The target is a bacterial zinc-binding domain-containing protein.

Target sequence: MAIYRDGLKIPTQIWEAAAMHQVVMVACNATGCRNRAVFDPHGLWGVFWKRGWDDSFGAAARRFYCRPCSSAAQRRVKRASMTALPVAAPVTHRLPAPDERAWKRFLERHRG

Starting nanobody, numbered sequentially along its chain: EVQLVESGGGLVQAGGSLRLSCVASGITRPPLVMAWYRQPPGNERDWVATIVGHWPYYADSVKGRFTVSRDNAKNTLYLQMNSLEPEDTATYYCWDHDNLIWGQGTLVTVSS

Modelled complex:
């Protein structure tokens, strides 16, 4: 469920970011790493929806590993965090468009 | 634990300049996303500027007059405000998007 901070509504799930039209950034928190990905929120929702994955930012972040760090360490490095950006930062990673009918039905059931 | 303290506000005549500072304490790494918001008297908080790493984004109303920047060695976010107008009068708040915290605010009053 979204968090409210003195008039700011902050999404905590991918579908909330999509409903608010905010891009989703996944960032590697490994020391010294600058690896970042910015996703279209509707496409990212679609990936998680098709798989039945928990789309909360905490759970969703655990699906990502950092390729540069993993290559350097010779193991999967999973230090990702996920957040919605309230600014129109450019998307860096393209995903397939979601099923628009599925999205609209989902939003109707979850939007009060 | 994490605290943000703004400073640099005050009374200035229209056309003048001010530089606001926001010092973060209790952090373990520089926040990736930080922002400035302002709250005019009797109104809601309005977005002013956001910095993602070192890439700035601005509200249309301040573009070309305000510059957001940061100094990670000092854990400090800056807002340089030039060509100030009476409608810039507000309490200015620093926002740490990574840690989801506000500063206490600093009052800027622009007189004719």
């Amino acid at each position: 469920m979204a968090i409210y901070r003195d008039g700011l509504k902050i999404p905590t799930q991918i579908w909330e970011a999509a409903a608010m039209h905010q891009v989703v950034m996944v960032a590697c928190n490994a020391t010294g790493c600058r690896n970042r990905a910015v996703f279209d929120p509707h496409g990212l929702w679609g990936v998680f929806w098709k798989r039945g994955w928990d789309d909360s930012f905490g759970a969703a972040a655990r699906r990502f590993y950092c390729r540069p760090c993993s290559s350097a360490a010779q193991r999967r490095v999973k230090r990702a965090s996920m957040t919605a950006l309230p600014v129109a930062a450019p998307v860096t990673h393209r995903l397939p468009a979601p099923d628009e009918r599925a999205w609209k039905r989902f939003l109707e059931r979850h939007r009060g | 634990e994490v605290q943000l303290v703004e400073s640099g506000g005050g009374l200035v005549q229209a056309g003048g300049s001010l530089r606001l500072s926001c010092v973060a304490s209790g952090i373990t790494r520089p926040p990736l996303v930080m922002a400035w918001y302002r709250q005019p008297p009797g109104n809601e908080r309005d977005w002013v500027a956001t910095i993602v790493g070192h890439w700035p984004y601005y509200a249309d109303s301040v573009k070309g007059r305000f510059t957001v920047s940061r100094d990670n060695a000092k854990n400090t976010l800056y807002l340089q405000m030039n060509s100030l107008e009476p409608e810039d009068t507000a309490t200015y708040y620093c926002w740490d998007h990574d840690n989801l915290i506000w500063g206490q605010g600093t009052l800027v009053t622009v007189s004719s």

All structures and binding effects here are computed predictions, so experiments might tell a different story.

## Mutant 1

With methionine in place of the nanobody's Arg29, valine in place of Thr50 and lysine in place of Leu100, the predicted interaction is greatly weakened. In the starting design, our first reference, Arg29 hydrogen-bonds to the backbone of target Asn29, while Thr50 and Leu100 rest on target Val87 and Ile10. Methionine cannot make that bond, and lysine brings charge to a greasy contact. Either could hurt, but the mutant has no reliable pose to inspect.

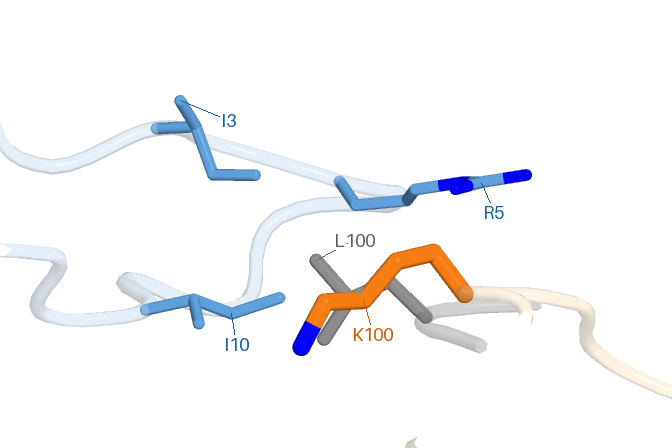
Lysine (new side chain, orange) in place of Leu100 (old, gray), with target Ile3, Arg5 and Ile10 (blue). Dashes in these pictures mark polar contacts in a single prediction; only those that persist from model to model count as bonds in the text.

## Mutant 2

With leucine in place of Arg29 and isoleucine in place of Trp95, predicted affinity plunges. The broad ring of Trp95, in CDR3, covers target Arg5, Leu8 and Ile10, a span isoleucine probably cannot match. Leucine also gives up the hydrogen bond from position 29, and no dependable pose emerges to separate the two effects.

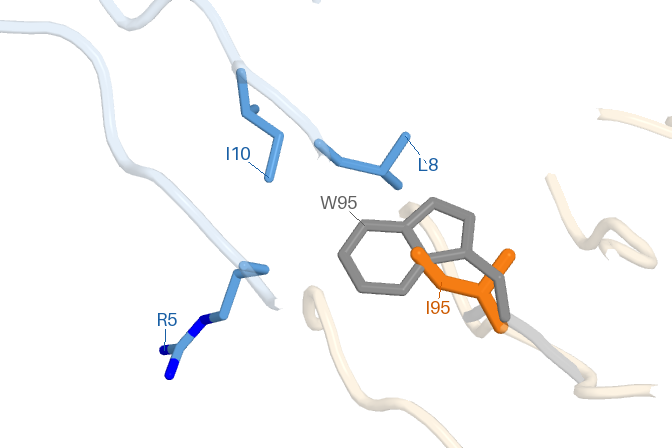
Isoleucine in place of Trp95, laid onto the earlier pose, with target Arg5, Leu8 and Ile10.

## Mutant 3

For the mutant with proline in place of Thr50 and isoleucine in place of Leu100, modelled binding deteriorates sharply. Its placement on the target is uncertain. Proline may distort the backbone beside target Val87, and isoleucine, though as greasy as leucine, branches earlier and may fit target Ile10 poorly.

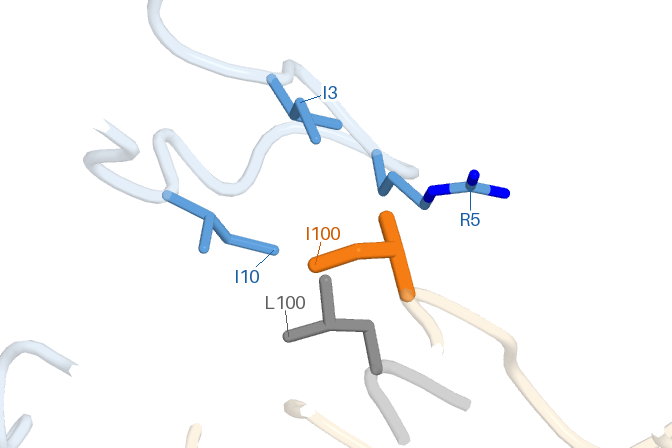
Isoleucine in place of Leu100, with target Ile3, Arg5 and Ile10.

## Mutant 4

Swap in methionine in place of Thr50 and tyrosine in place of His97, and the nanobody ends up a far weaker predicted binder. His97 in CDR3 normally hydrogen-bonds to the backbone of target Ala84 and leans on Pro86. The longer tyrosine may not fit that arrangement, though without a trustworthy pose methionine remains a suspect too.

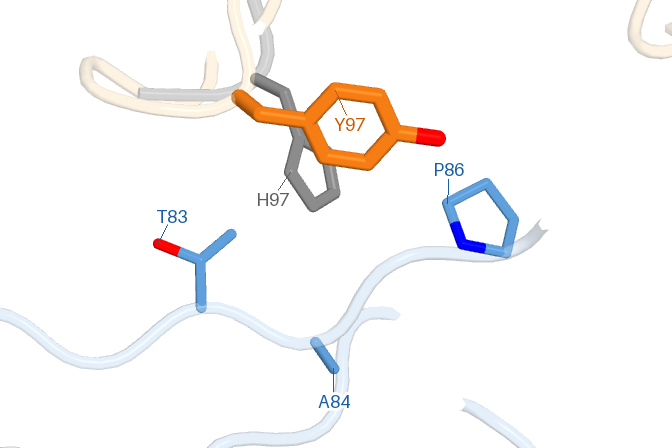
Tyrosine in place of His97, with target Thr83, Ala84 and Pro86.

## Mutant 5

The mutant with isoleucine in place of both Pro31 and Val52 is expected to bind much less avidly than the reference. Position 31 in CDR1 makes no lasting target contact either way. In CDR2, Val52 only grazes target Met25 and Val87, whereas Ile52 settles against Leu85. These contacts do not explain the drop.

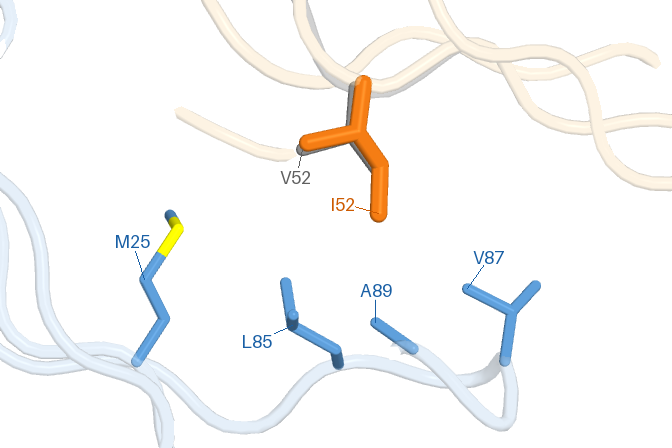
Isoleucine in place of Val52, with target Met25, Leu85, Val87 and Ala89.

## Mutant 6

Put simply, isoleucine in place of Val52 and serine in place of Trp55 make the nanobody stick more tightly in the prediction. Ile52 now meets target Met25 as well as Leu85, while neither residue at 55 holds a steady contact. Fuller hydrophobic packing may help, but Ile52 was also in mutant 5, so it guarantees nothing alone. This mutant becomes the reference.

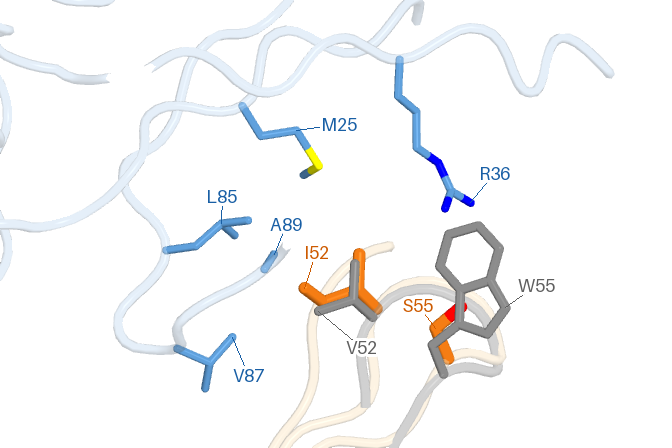
Isoleucine in place of Val52 and serine in place of Trp55, with target Met25, Arg36, Leu85, Val87 and Ala89.

## Mutant 7

With isoleucine in place of Pro31 and aspartate in place of His54, the predicted interaction is strengthened. His54 brushed target Arg34, and neither new residue makes a stable contact. A negative charge near that arginine could be attractive at a distance, but the contacts leave the gain unexplained. Both changes enter the reference.

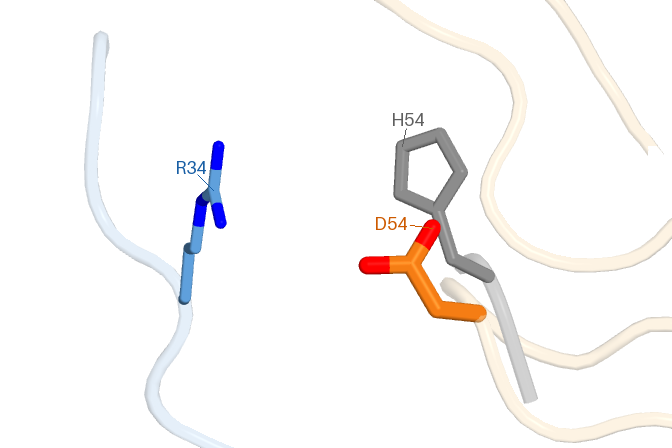
Aspartate in place of His54, with target Arg34.

## Mutant 8

With leucine in place of Gly53 and arginine in place of Leu100, computed affinity falls steeply. No convincing pose remains. Gly53 lay just within reach of target Arg36, whose charge leucine cannot complement, and arginine replaces the hydrophobic partner of target Ile10. The reference stays.

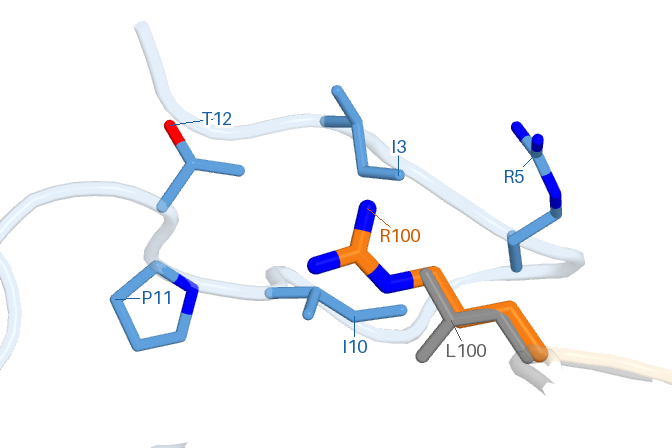
Arginine in place of Leu100, with target Ile3, Arg5, Ile10, Pro11 and Thr12.

## Mutant 9

For the mutant with valine in place of Ile52, serine in place of Gly53 and methionine in place of Trp95, predicted binding worsens greatly. Val52 trades target Leu85 for Met25, and Ser53 still only skims Arg36. Met95 keeps target Ile10 but loses Arg5 and Leu8, again suggesting that this patch needs a broad ring. The nanobody also shifts, pulling Thr50 off target Val87 and bringing its Arg29 near the like-charged target Arg79.

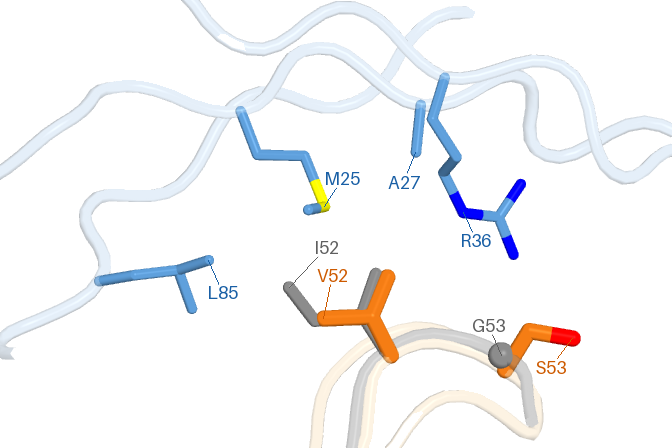
Valine in place of Ile52 and serine in place of Gly53, with the old binder laid onto the new pose beside target Met25, Ala27, Arg36 and Leu85.

## Mutant 10

Swap in valine in place of Ile52 and threonine in place of Ser55, and the nanobody is predicted to bind much like the reference. Val52 again touches target Met25 instead of Leu85, and position 55 remains without a steady partner. A few other contacts lapse, including a hydrogen bond from His97 to target Thr83, apparently at little cost. The reference is kept.

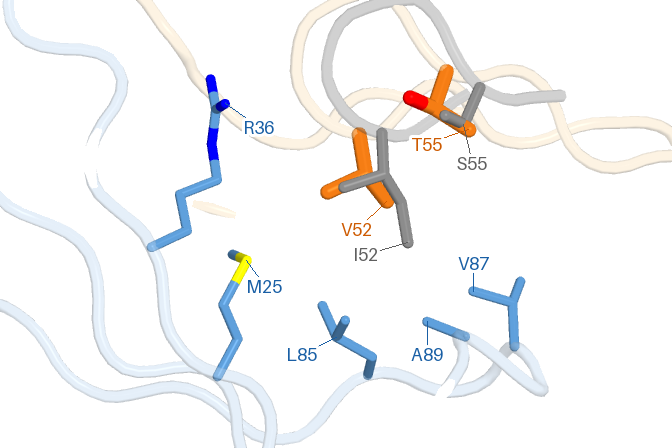
Valine in place of Ile52 and threonine in place of Ser55, with target Met25, Arg36, Leu85, Val87 and Ala89.

## Mutant 11

The mutant with phenylalanine in place of Tyr57 and isoleucine in place of Leu100 is expected to bind far less avidly than the reference. Tyr57 in CDR2 lies against Val87 and Ala89 in a target loop, and phenylalanine removes only its hydroxyl. The pose nevertheless becomes unreliable, as in every mutant that alters Leu100, which casts suspicion on the isoleucine.

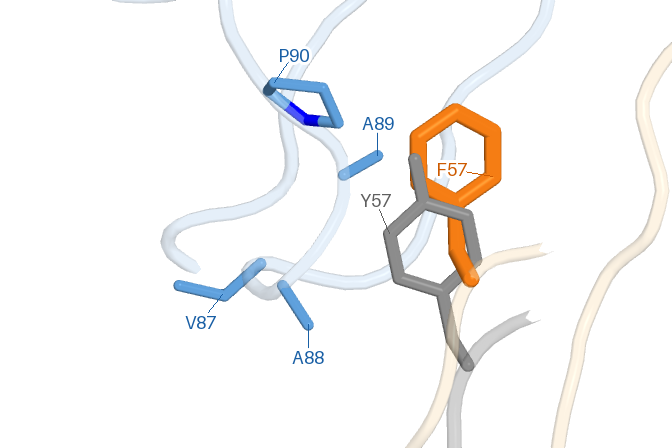
Phenylalanine in place of Tyr57, with target Val87, Ala88, Ala89 and Pro90.

## Mutant 12

Phenylalanine in place of Leu32, valine in place of Ile52 and leucine in place of Tyr57 make the nanobody stick far less tightly in the model. Leu32 in CDR1 sat on target Met25 and Arg36, but the larger ring moves to Ala27, Cys28, Asn29 and Ser81. Leu57 leaves target Val87 and Ala89 for Leu85, which Val52 gives up for Met25. The whole pose shifts, and the new contacts seem a poor substitute for the old.

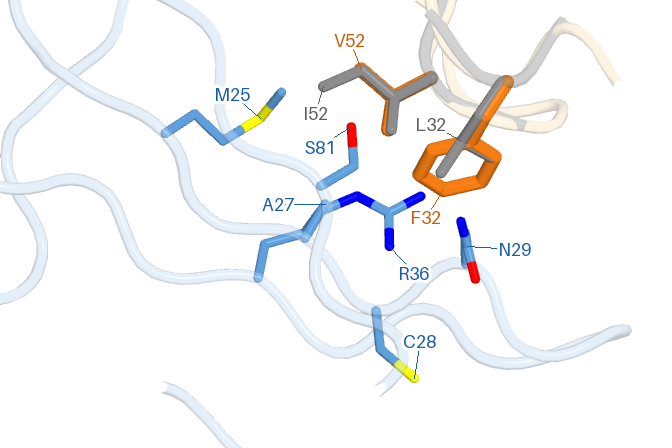
Phenylalanine in place of Leu32 and valine in place of Ile52, with the old binder laid onto the new pose beside target Met25, Ala27, Cys28, Asn29, Arg36 and Ser81.

## Mutant 13

With phenylalanine in place of Leu32, valine in place of Ile52 and tyrosine in place of His97, the predicted interaction is much weaker. Phe32 again abandons target Met25 and Arg36, which Val52 picks up. Tyr97 touches target Thr83 but loses histidine's hydrogen bonds and its contact with Pro86, while Leu100 comes off target Ile10. A new salt bridge from Arg45 to target Asp6 apparently cannot compensate.

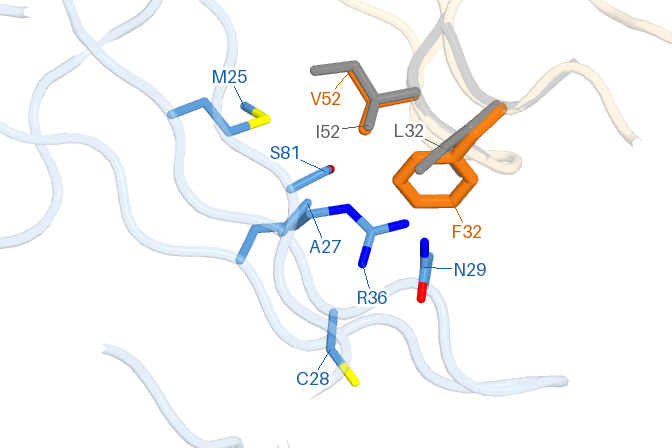
Phenylalanine in place of Leu32 and valine in place of Ile52, with the old binder laid onto the new pose beside target Met25, Ala27, Cys28, Asn29, Arg36 and Ser81.

## Mutant 14

With alanine in place of Leu32 and phenylalanine in place of Tyr57, predicted affinity drops. Phe57 keeps target Val87 and Ala89 and adds Pro90, whereas the small Ala32 loses Met25 and scarcely reaches Arg36. The lost packing is the likelier cause, although neither change is tried alone.

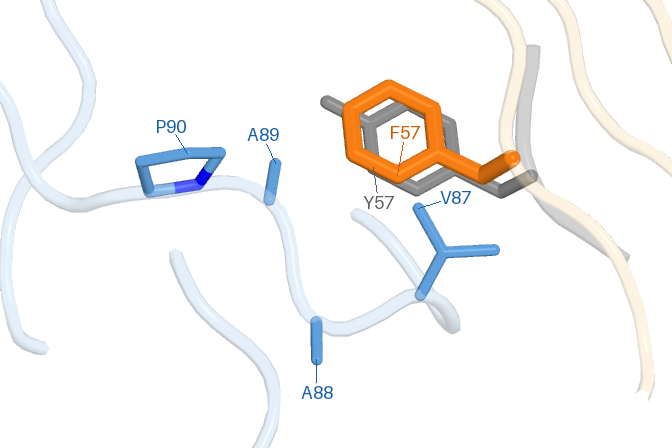
Phenylalanine in place of Tyr57, with target Val87, Ala88, Ala89 and Pro90.

## Mutant 15

For the mutant with valine in place of Ile52, aspartate in place of Gly53 and threonine in place of Ser55, modelled binding improves. Asp53 forms a salt bridge with target Arg36, which glycine hardly touched, and Val52 meets both Met25 and Leu85. Mutant 10 had the same valine and threonine without a gain, so the aspartate earns the credit, probably through its charge. All three changes pass into the reference.

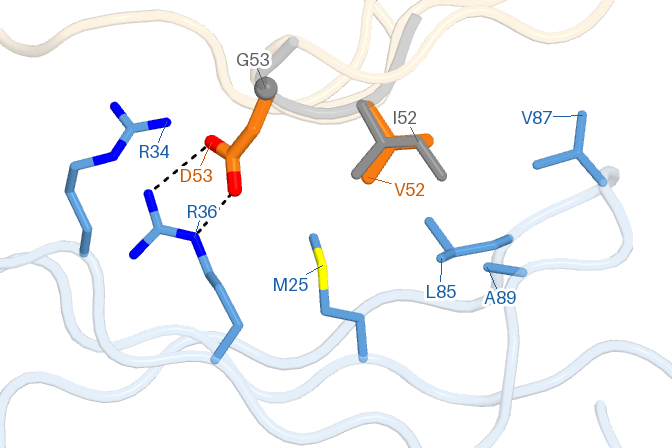
Valine in place of Ile52 and aspartate in place of Gly53, with target Met25, Arg34, Arg36, Leu85, Val87 and Ala89.

## Mutant 16

Swap in isoleucine in place of Val33 and tyrosine in place of Thr50, and predicted binding stays about level with the reference. Each keeps its old target partner and adds another: Met25 joins Leu85 for Ile33, and Pro86 joins Val87 for Tyr50. Leu32 loses target Met25, however, so the packing may be largely redistributed. Neither change is kept.

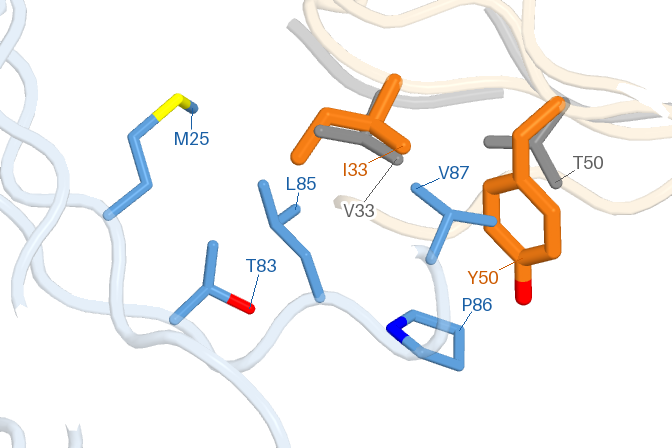
Isoleucine in place of Val33 and tyrosine in place of Thr50, with target Met25, Thr83, Leu85, Pro86 and Val87.

## What the predictions favor

Mutant 15 is the best design, with far stronger predicted binding than the start. It carries Ile31, Asp53, Asp54 and Thr55, with position 52 back at valine.

Final sequence: EVQLVESGGGLVQAGGSLRLSCVASGITRPILVMAWYRQPPGNERDWVATIVDDTPYYADSVKGRFTVSRDNAKNTLYLQMNSLEPEDTATYYCWDHDNLIWGQGTLVTVSS

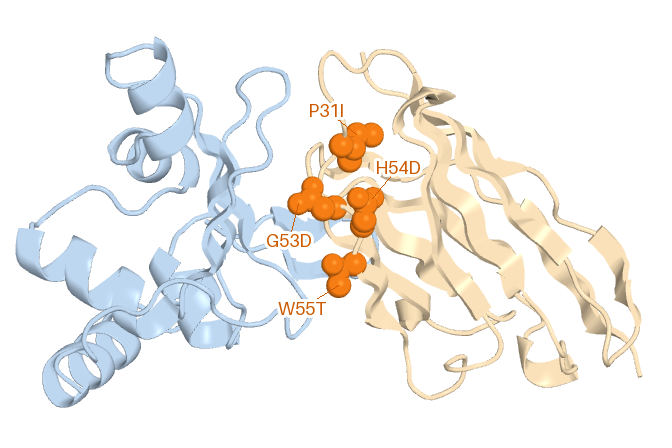
The whole final complex, with the target pale blue, the binder pale orange and side chains that differ from the start as orange spheres.

The predictions favor acidic CDR2 residues facing the target's arginines. In the final model, Asp53 pairs with target Arg36 and Asp54 with target Arg34, although only the benefit of Asp53 is isolated.

The rest of the interface is largely hydrophobic. The target's Arg5, Leu8 and Ile10 suit broad rings and a leucine, supplied by Trp95, Trp102, Tyr37 and Leu100. Target Met25 and Leu85 take medium aliphatic side chains at binder positions 32, 33 and 52, while the loop around target Val87 meets Trp47, Thr50 and an aromatic ring at 57. His97 and Trp102 add hydrogen bonds to the target's backbone.

The predictions argue against shrinking Trp95, replacing Leu100, putting tyrosine at 97, or making Leu32 much larger or smaller, with the caveat that each was tried only alongside other changes. They reward keeping that core in place and adding complementary charge beside it.